# Designing a minibinder against a Bdellovibrionota HPt domain-containing protein

Target: MSEFDLKIKEFIEELGGFAETAERTLAEIEKDLLGNKEKFSVFFERMVAIRGTAQQLNLPAVAQIAKLGEEISVKARTAETRPQIRKCVGSLWDALTTIKYLLEHYTEKTTEEQDILVHRLEATLKAMGGARPSVDASEIDQLLKQRR

Starting binder: SPERRLELLLIRIEMYRFYRAQIAKIRRSGRPPTPAQYALLEEMYEQIIVGDASSILSWLRAKADRVDDPEIRAHFERMIRKLEEIQ

The two are predicted to dock like this:
């Protein structure tokens, strides 16, 4: 087992501890969405730690997802409706699930996993700003331009 | 639950891979998508990115009997079965 493989295993173990704390915090938020939304700061701190470790290990996909989780956590504290807060909670759970998946499959090409999760988290951030969730139609629109 | 979230993530990945395969098929044809193909792919991408389990399931059910392409219908039916298992 390589030195890098050992560091990945250590990161997965640390993520388990981060995920446990994050799970408790998100569960507390779900019990009283508007009253407990300040607890998103705990989730923010966990995502900052995950991003730092991912950067040290040169895992840019994990670092990018963690950074988006930080941004969602910051914006969630200013959300004014239960549906907005519930969406943020769901997105942060999805981010944790994806980070764990990427770490467990770090030897594989995971472009599809990164793309869909990044776009989902970005859509959540845009919706919190009042924008309609956007579809990235650039690939589809490029097909309209092909010649017969 | 964490298990259910993982299973939903895996379903999204499978749908996205299928979406990408359909894009590649149209690209290889050298012809633009028809309006029906464009609308289906646009809606599918939106469901993959924005949908939750129930909205994806509802959308798939609405489309499965109406799509003419048997490969697409088979994919939708398979995803419906997977989503029903995690509900």
């Amino acid at each position: 087992m390589s030195e890098f493989d050992l560091k990945i295993k250590e990161f997965i173990e640390e993520l388990g501890g981060f995920a446990e704390t994050a799970e408790r915090t998100l569960a507390e938020i779900e019990k009283d969405l508007l009253g407990n939304k300040e607890k998103f700061s705990v989730f923010f701190e966990r995502m900052v730690a995950i991003r730092g470790t991912a950067q040290q290990l040169n895992l840019p996909a994990v670092a990018q997802i963690a950074k988006l989780g930080e941004e969602i956590s910051v914006k969630a504290r200013t959300a004014e409706t239960r549906p907005q807060i519930r969406k943020c909670v769901g997105s942060l759970w999805d981010a944790l699930t994806t980070i764990k998946y990427l770490l467990e499959h770090y030897t594989e090409k995971t472009t599809e996993e990164q793309d869909i999760l990044v776009h989902r988290l970005e859509a959540t951030l845009k919706a919190m700003g009042g924008a309609r969730p956007s579809v990235d139609a650039s690939e589809i629109d490029q097909l309209l331009k092909q010649r017969r | 639950s964490p298990e259910r979230r993982l299973e939903l993530l895996l379903i999204r990945i499978e749908m996205y891979r299928f979406y990408r395969a359909q894009i590649a098929k149209i690209r290889r044809s050298g012809r633009p998508p028809t309006p029906a193909q464009y609308a289906l792919l646009e809606e599918m991408y939106e469901q993959i990115i924005v949908g939750d389990a129930s909205s994806i399931l509802s959308w798939l059910r609405a489309k499965a009997d109406r799509v003419d392409d048997p490969e697409i219908r088979a994919h939708f039916e398979r995803m419906i079965r997977k989503l029903e298992e995690i509900q």

All structures and outcomes here are computed, and none is measured by experiment.

## Round 1: L9->K, I26->T, V50->T

Q: True or false: these changes would cost the starting binder, our first incumbent, some predicted binding.

A: True; much is lost, and no reliable pose emerges. In the incumbent, first-helix L9 rests against target T97, T98 and Y101, and I26 against target L143, while second-helix V50 only grazes the target. Putting charge or polarity at these nonpolar positions probably hurts.

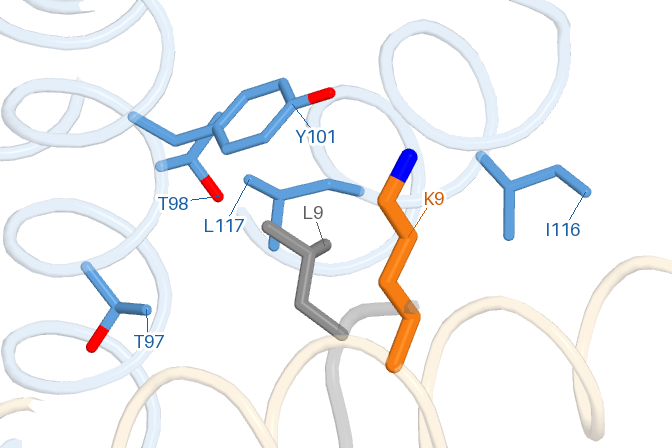
L9->K near target T97, T98 and Y101, with the old side chain gray, the new orange and target residues blue. In every panel, a dashed line is a polar contact in that particular model; a bond that most other predictions lack is treated as absent in the text.

## Round 2: R27->Q, P33->A, I49->L

Q: Do these changes reduce the binder's predicted affinity?

A: No, it seems steady, and the incumbent stays. Q27 hydrogen-bonds to the target backbone at L143 and Q146, while A33, in the binder's loop, loses most of proline's packing. L49 trades target I116 for A123. Gains and losses may cancel.

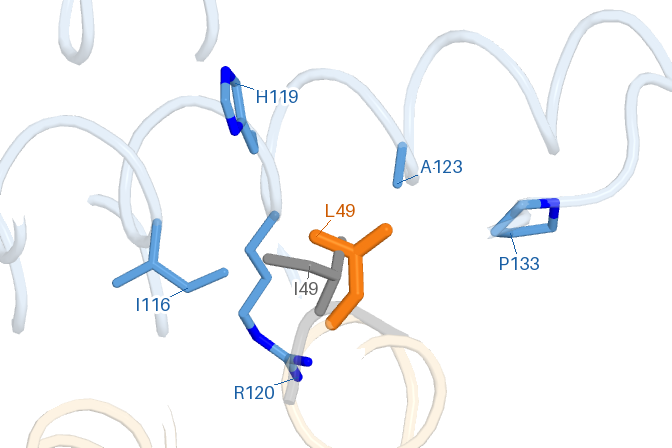
I49->L near target I116, H119, R120 and A123.

## Round 3: I26->S, S29->H

Q: Is modelled affinity reduced here?

A: Yes, it is reduced. Serine loses I26's contacts with target L143 and Q146, and binder position 29 makes no lasting contact either way. The pose shifts and other packing on target I140, L143 and L144 disappears, suggesting that I26 helps seat this end.

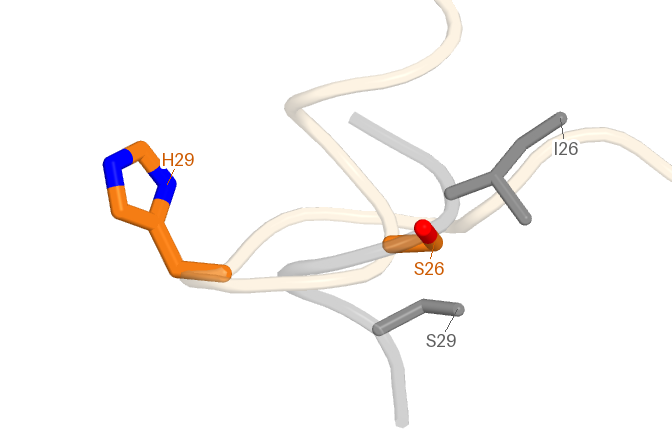
I26->S and S29->H, with the old binder laid onto the new pose.

## Round 4: P32->I, E42->K

Q: True or false: this pair would weaken predicted binding.

A: False; binding is retained, with no new incumbent. Loop residue I32 touches target L144 as proline does. On the second helix, K42 meets target A137, whereas glutamate only brushes target I140. Both positions appear to have some latitude.

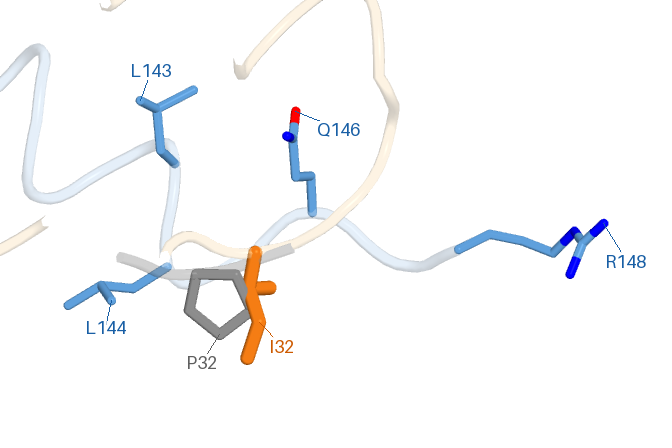
P32->I near target L143 and L144.

## Round 5: R12->K, R31->Q, E46->D

Q: Do these substitutions lower computed affinity?

A: Yes, it seems to decrease. First-helix K12 keeps a positive charge beside target R120 but loses arginine's packing there. Q31 retains a backbone hydrogen bond to target Q146 but leaves R148, and the shorter D46 no longer reaches target V135. Even conservative swaps can give up useful surface.

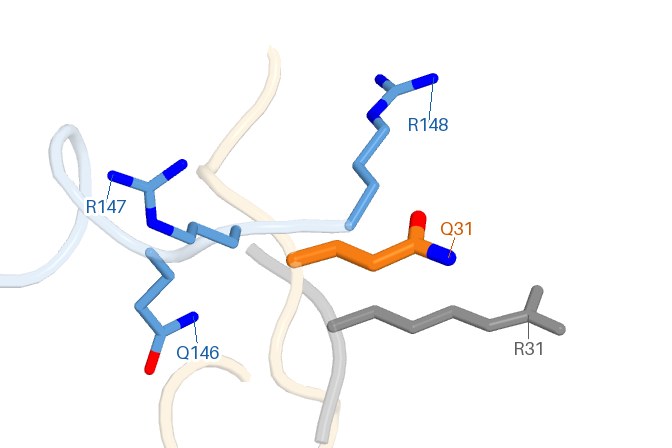
R31->Q near target Q146, R147 and R148.

## Round 6: Y16->N, R31->S, P32->F

Q: Does the binder lose predicted affinity?

A: Yes, it does. First-helix Y16 spans target E112, D115 and I116, but the smaller asparagine reaches only I116. S31 loses the bond to target Q146, and F32 moves from target L144 to R147 and R148. Reduced nonpolar coverage may contribute.

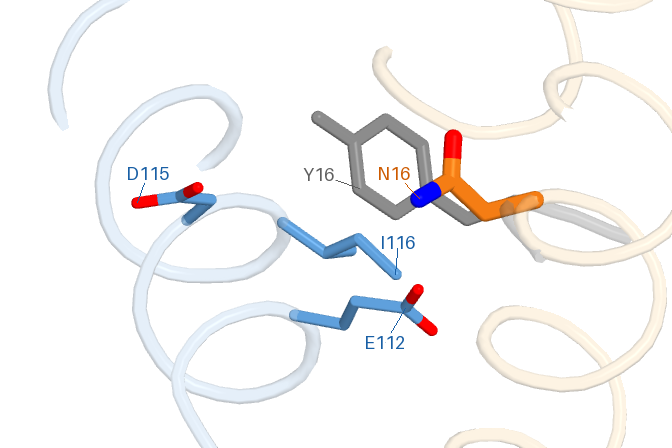
Y16->N near target E112, D115 and I116.

## Round 7: Y45->L, I49->L, D65->E

Q: True or false: these changes would cost some modelled binding.

A: True, binding is lost. Second-helix L45 still touches target V135 but cannot make tyrosine's hydrogen bond to target H119. L49 loses packing on target I116 and R120, and binder position 65 stays off the interface. Since round 2 tolerates L49, losing Y45 is the likelier cause.

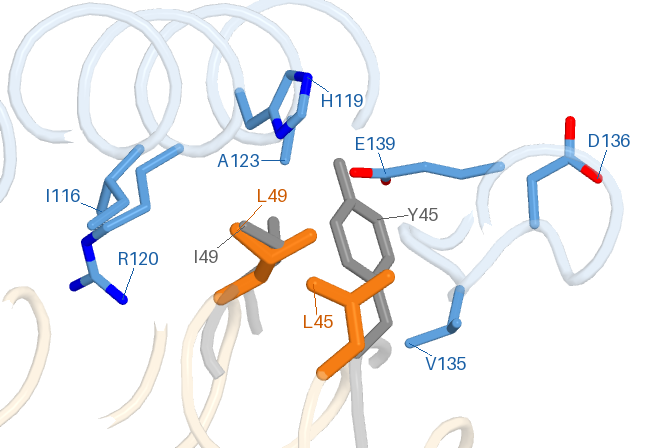
I49->L and Y45->L near target I116, H119, R120 and V135.

## Round 8: Y38->M, E42->R, E46->Q

Q: Do these second-helix changes reduce predicted affinity?

A: No, it seems steady, so the incumbent stands. M38 preserves packing on target I140 and L144 but loses the hydrogen bond to target D141. R42 forms a salt bridge with that aspartate, perhaps compensating. Q46 only skims target V135.

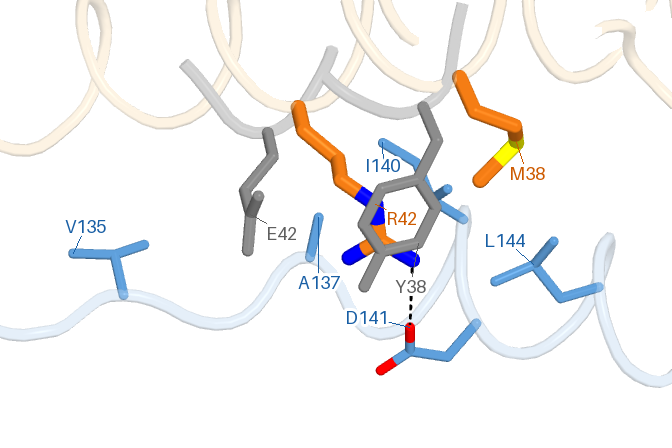
Y38->M and E42->R near target I140, D141 and L144.

## Round 9: S29->L, P32->Y, I48->E

Q: Is computed affinity reduced this time?

A: Yes, greatly, and no pose can be trusted. In the incumbent, S29 has no stable contact, P32 touches target L144, and second-helix I48 lies against target I116. A carboxylate facing that isoleucine is a plausible liability, though the changes cannot be separated.

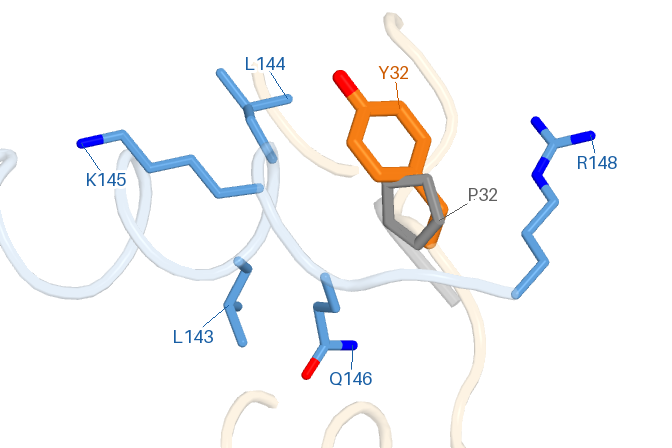
P32->Y near target L143 and L144, with the variant laid onto the earlier design's pose.

## Round 10: R5->Q, E46->L, I49->M

Q: True or false: this set would weaken predicted binding.

A: True, binding is lost, and the pose is uncertain. Glutamine cannot reproduce the salt bridge from first-helix R5 to target D94. The other changes alter residues facing target V135 and R120, but without a dependable pose the cause remains open.

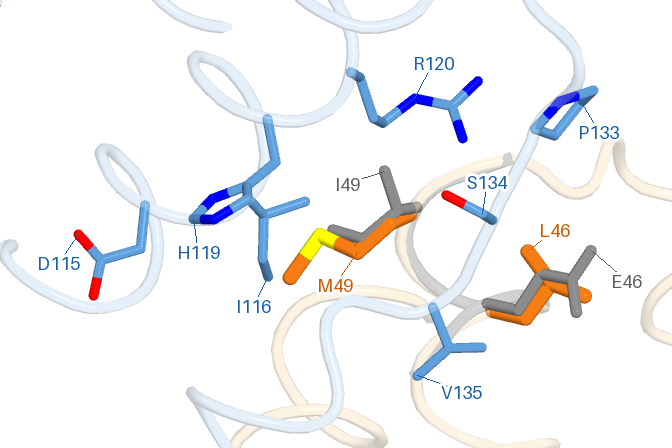
I49->M and E46->L near target I116, H119, R120 and V135.

## Round 11: P33->A, E42->L, E46->Q

Q: Do these changes reduce modelled affinity?

A: No, it seems to increase, and all are carried into a new incumbent. Unlike proline, A33 has a backbone NH, and it makes a main-chain hydrogen bond with target L143. L42 settles against the nonpolar target I140, Q46 keeps target V135, and binder R27 gains a salt bridge to target E139. A33 and Q46 each appear in earlier neutral rounds, so L42 or the combination may be responsible.

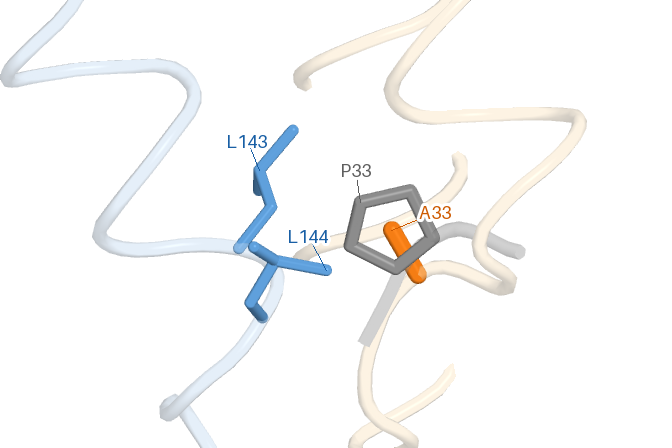
P33->A near target L143 and L144.

## Round 12: Y45->W, Q46->R, V50->H

Q: Is predicted affinity reduced relative to the new incumbent?

A: Yes, it is reduced. W45 leaves target V135 for H119 and E139. R46 keeps target V135, and H50 adds a hydrogen bond to the backbone of target S134. However, binder R20 loses its salt bridge to target E139 and I26 its packing on target L143, which may outweigh the additions.

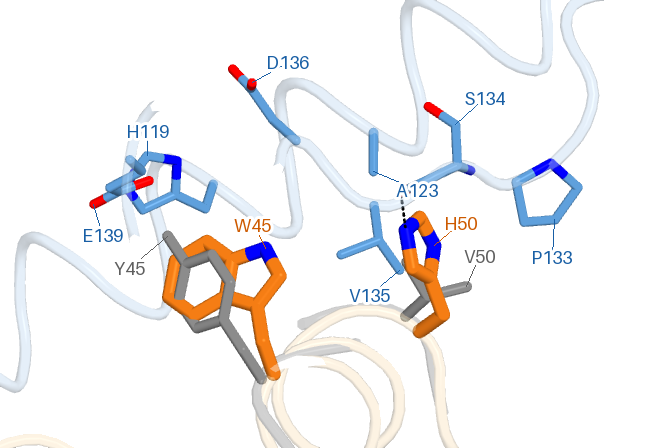
Y45->W and V50->H near target H119, P133, S134 and E139.

## Round 13: R5->E, Y19->P

Q: True or false: this pair would cost the binder some computed binding.

A: True, and the loss is large. E5 replaces the salt bridge to target D94 with a like-charge encounter. P19 abandons tyrosine's contact with target I140, and proline probably distorts the binder's first helix. Either could be damaging.

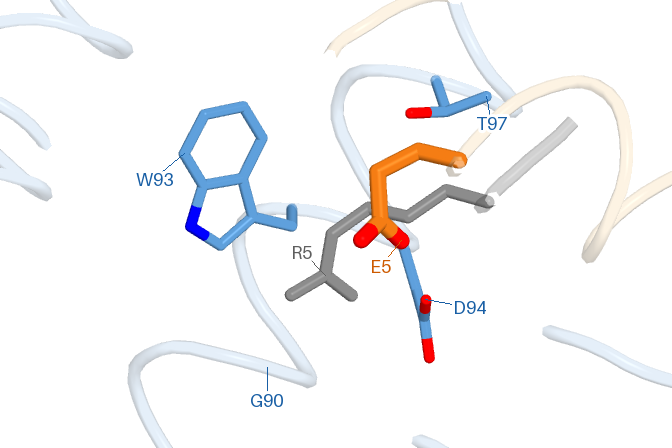
R5->E near target W93 and D94.

## Round 14: Y16->Q, R17->K, I26->E

Q: Do these first-helix changes lower predicted affinity?

A: Yes, it seems to fall sharply, despite hydrogen bonds from Q16 to target E112 and D115. K17 loses the salt bridge to target E113. E26 leaves target L143 and Q146 and brings charge against target L144. As in rounds 1 and 3, a polar residue at binder position 26 accompanies a loss.

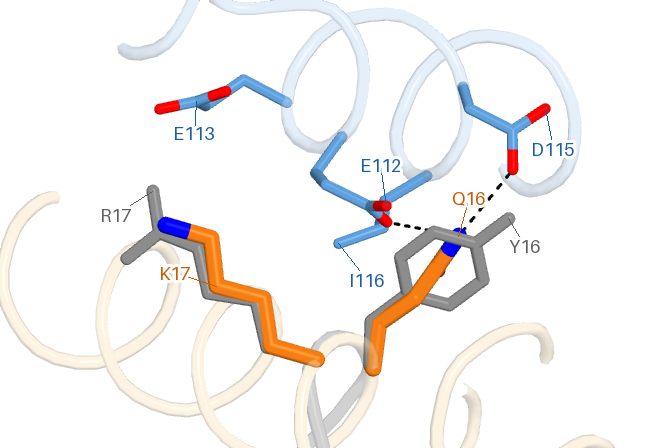
Y16->Q and R17->K near target E112, E113, D115 and I116.

## Round 15: R12->Q, V50->P

Q: Does modelled affinity decline?

A: Yes, steeply, leaving no credible pose. Q12 removes a like charge beside target R120 but also shortens a side chain that packs there. Proline replaces the valine touching target P133 and may disrupt the binder's second helix.

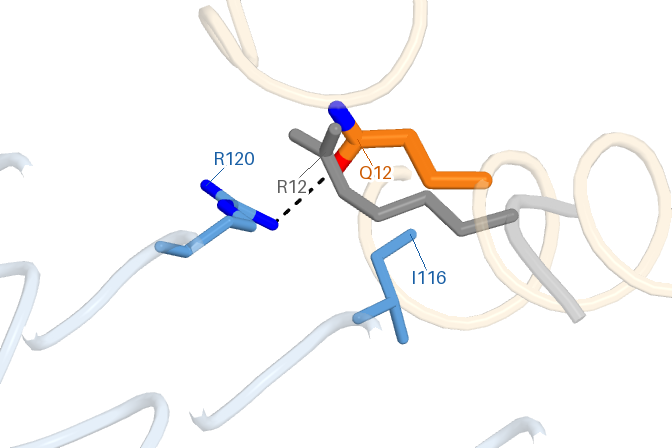
R12->Q near target I116 and R120.

## Round 16: Y16->M, R31->F, A33->G

Q: True or false: these changes would weaken predicted binding.

A: True, binding is lost. M16 keeps tyrosine's partners, target E112 and I116. F31 loses the backbone bond to target Q146, and G33 exchanges its contacts with target L143 for a backbone bond to R147. A looser binder loop is a possible explanation.

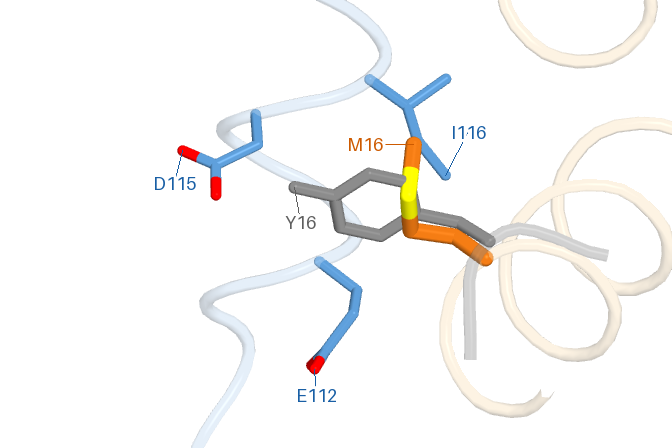
Y16->M near target E112, D115 and I116.

## Round 17: R27->Q, L42->K, H75->F

Q: Do these changes reduce computed affinity?

A: Yes, it seems to decrease. Q27 bonds to the backbone of target L143 but forfeits the salt bridge to E139. K42 scarcely reaches target I140, and binder position 75 remains off the interface. Q27 and K42 appear in earlier neutral rounds, but here they remove contacts gained in round 11, which may explain the difference.

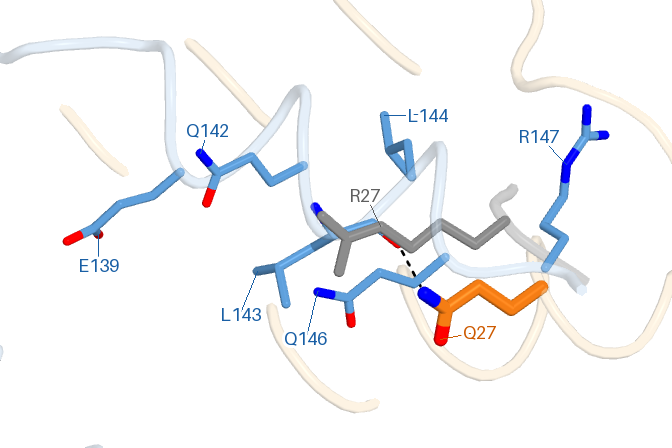
R27->Q near target E139, L143 and R147.

## Round 18: I48->F, V50->F

Q: Does this pair reduce predicted affinity?

A: No, it raises it greatly, and both changes are kept. F48 retains target I116 and adds packing and a backbone hydrogen bond with R120. Where valine touches only target P133, F50 also covers A127, S134 and V135. The pose shifts, and binder R5 loses its salt bridge to target D94. Broader nonpolar contact probably drives the gain, though neither ring is tested alone.

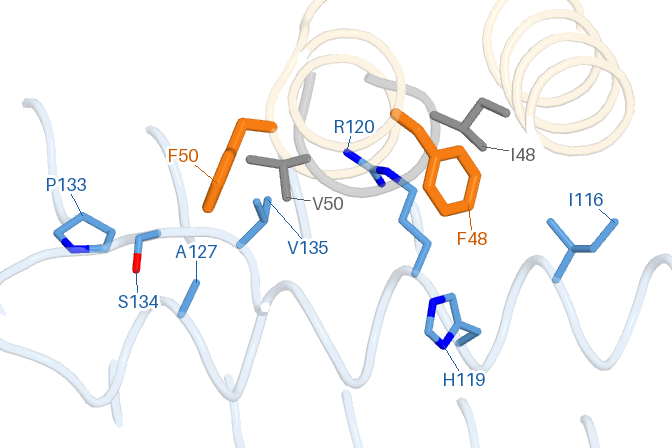
V50->F and I48->F near target I116, R120, A127, P133 and V135.

## The final design

The best design comes from round 18 and carries P33->A, E42->L, E46->Q, I48->F and V50->F. Its modelled interface is confident, and its predicted binding is far better than the starting binder's.

Final binder: SPERRLELLLIRIEMYRFYRAQIAKIRRSGRPATPAQYALLLEMYQQFIFGDASSILSWLRAKADRVDDPEIRAHFERMIRKLEEIQ

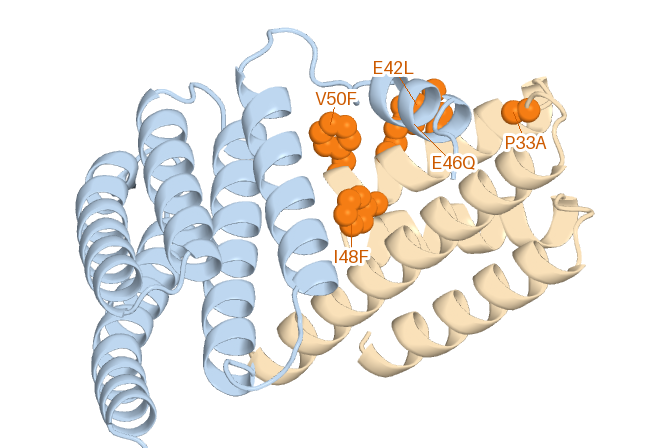
The final complex, with the target pale blue, the binder pale orange and side chains differing from the start as orange spheres.

## What this target wants

The predictions favor broad nonpolar contact from the binder's first two helices. Binder L6, L9, L10 and I13 cover the target's helical surface around T97, Y101, I116 and L117. Binder Y19, I23, I26, A33, Y38, L41 and L42 cover target I140, L143 and L144. Phenylalanines at binder positions 48 and 50, flanking I49, extend the interface from target I116 and R120 to the P133–V135 loop.

Polar contacts in the final model complement this packing. Binder R17 pairs with target E112 and E113, Y16 and Y19 hydrogen-bond to target E139, and Y45 to target H119. Binder R5 and R12 also seem worth keeping, although R5's salt bridge is dispensable in the final pose.

The predictions discourage polar or charged replacements at binder positions 9, 26 and 48, an acid facing target D94, and proline within either contacting helix. Because every round combines changes, these preferences remain inferences.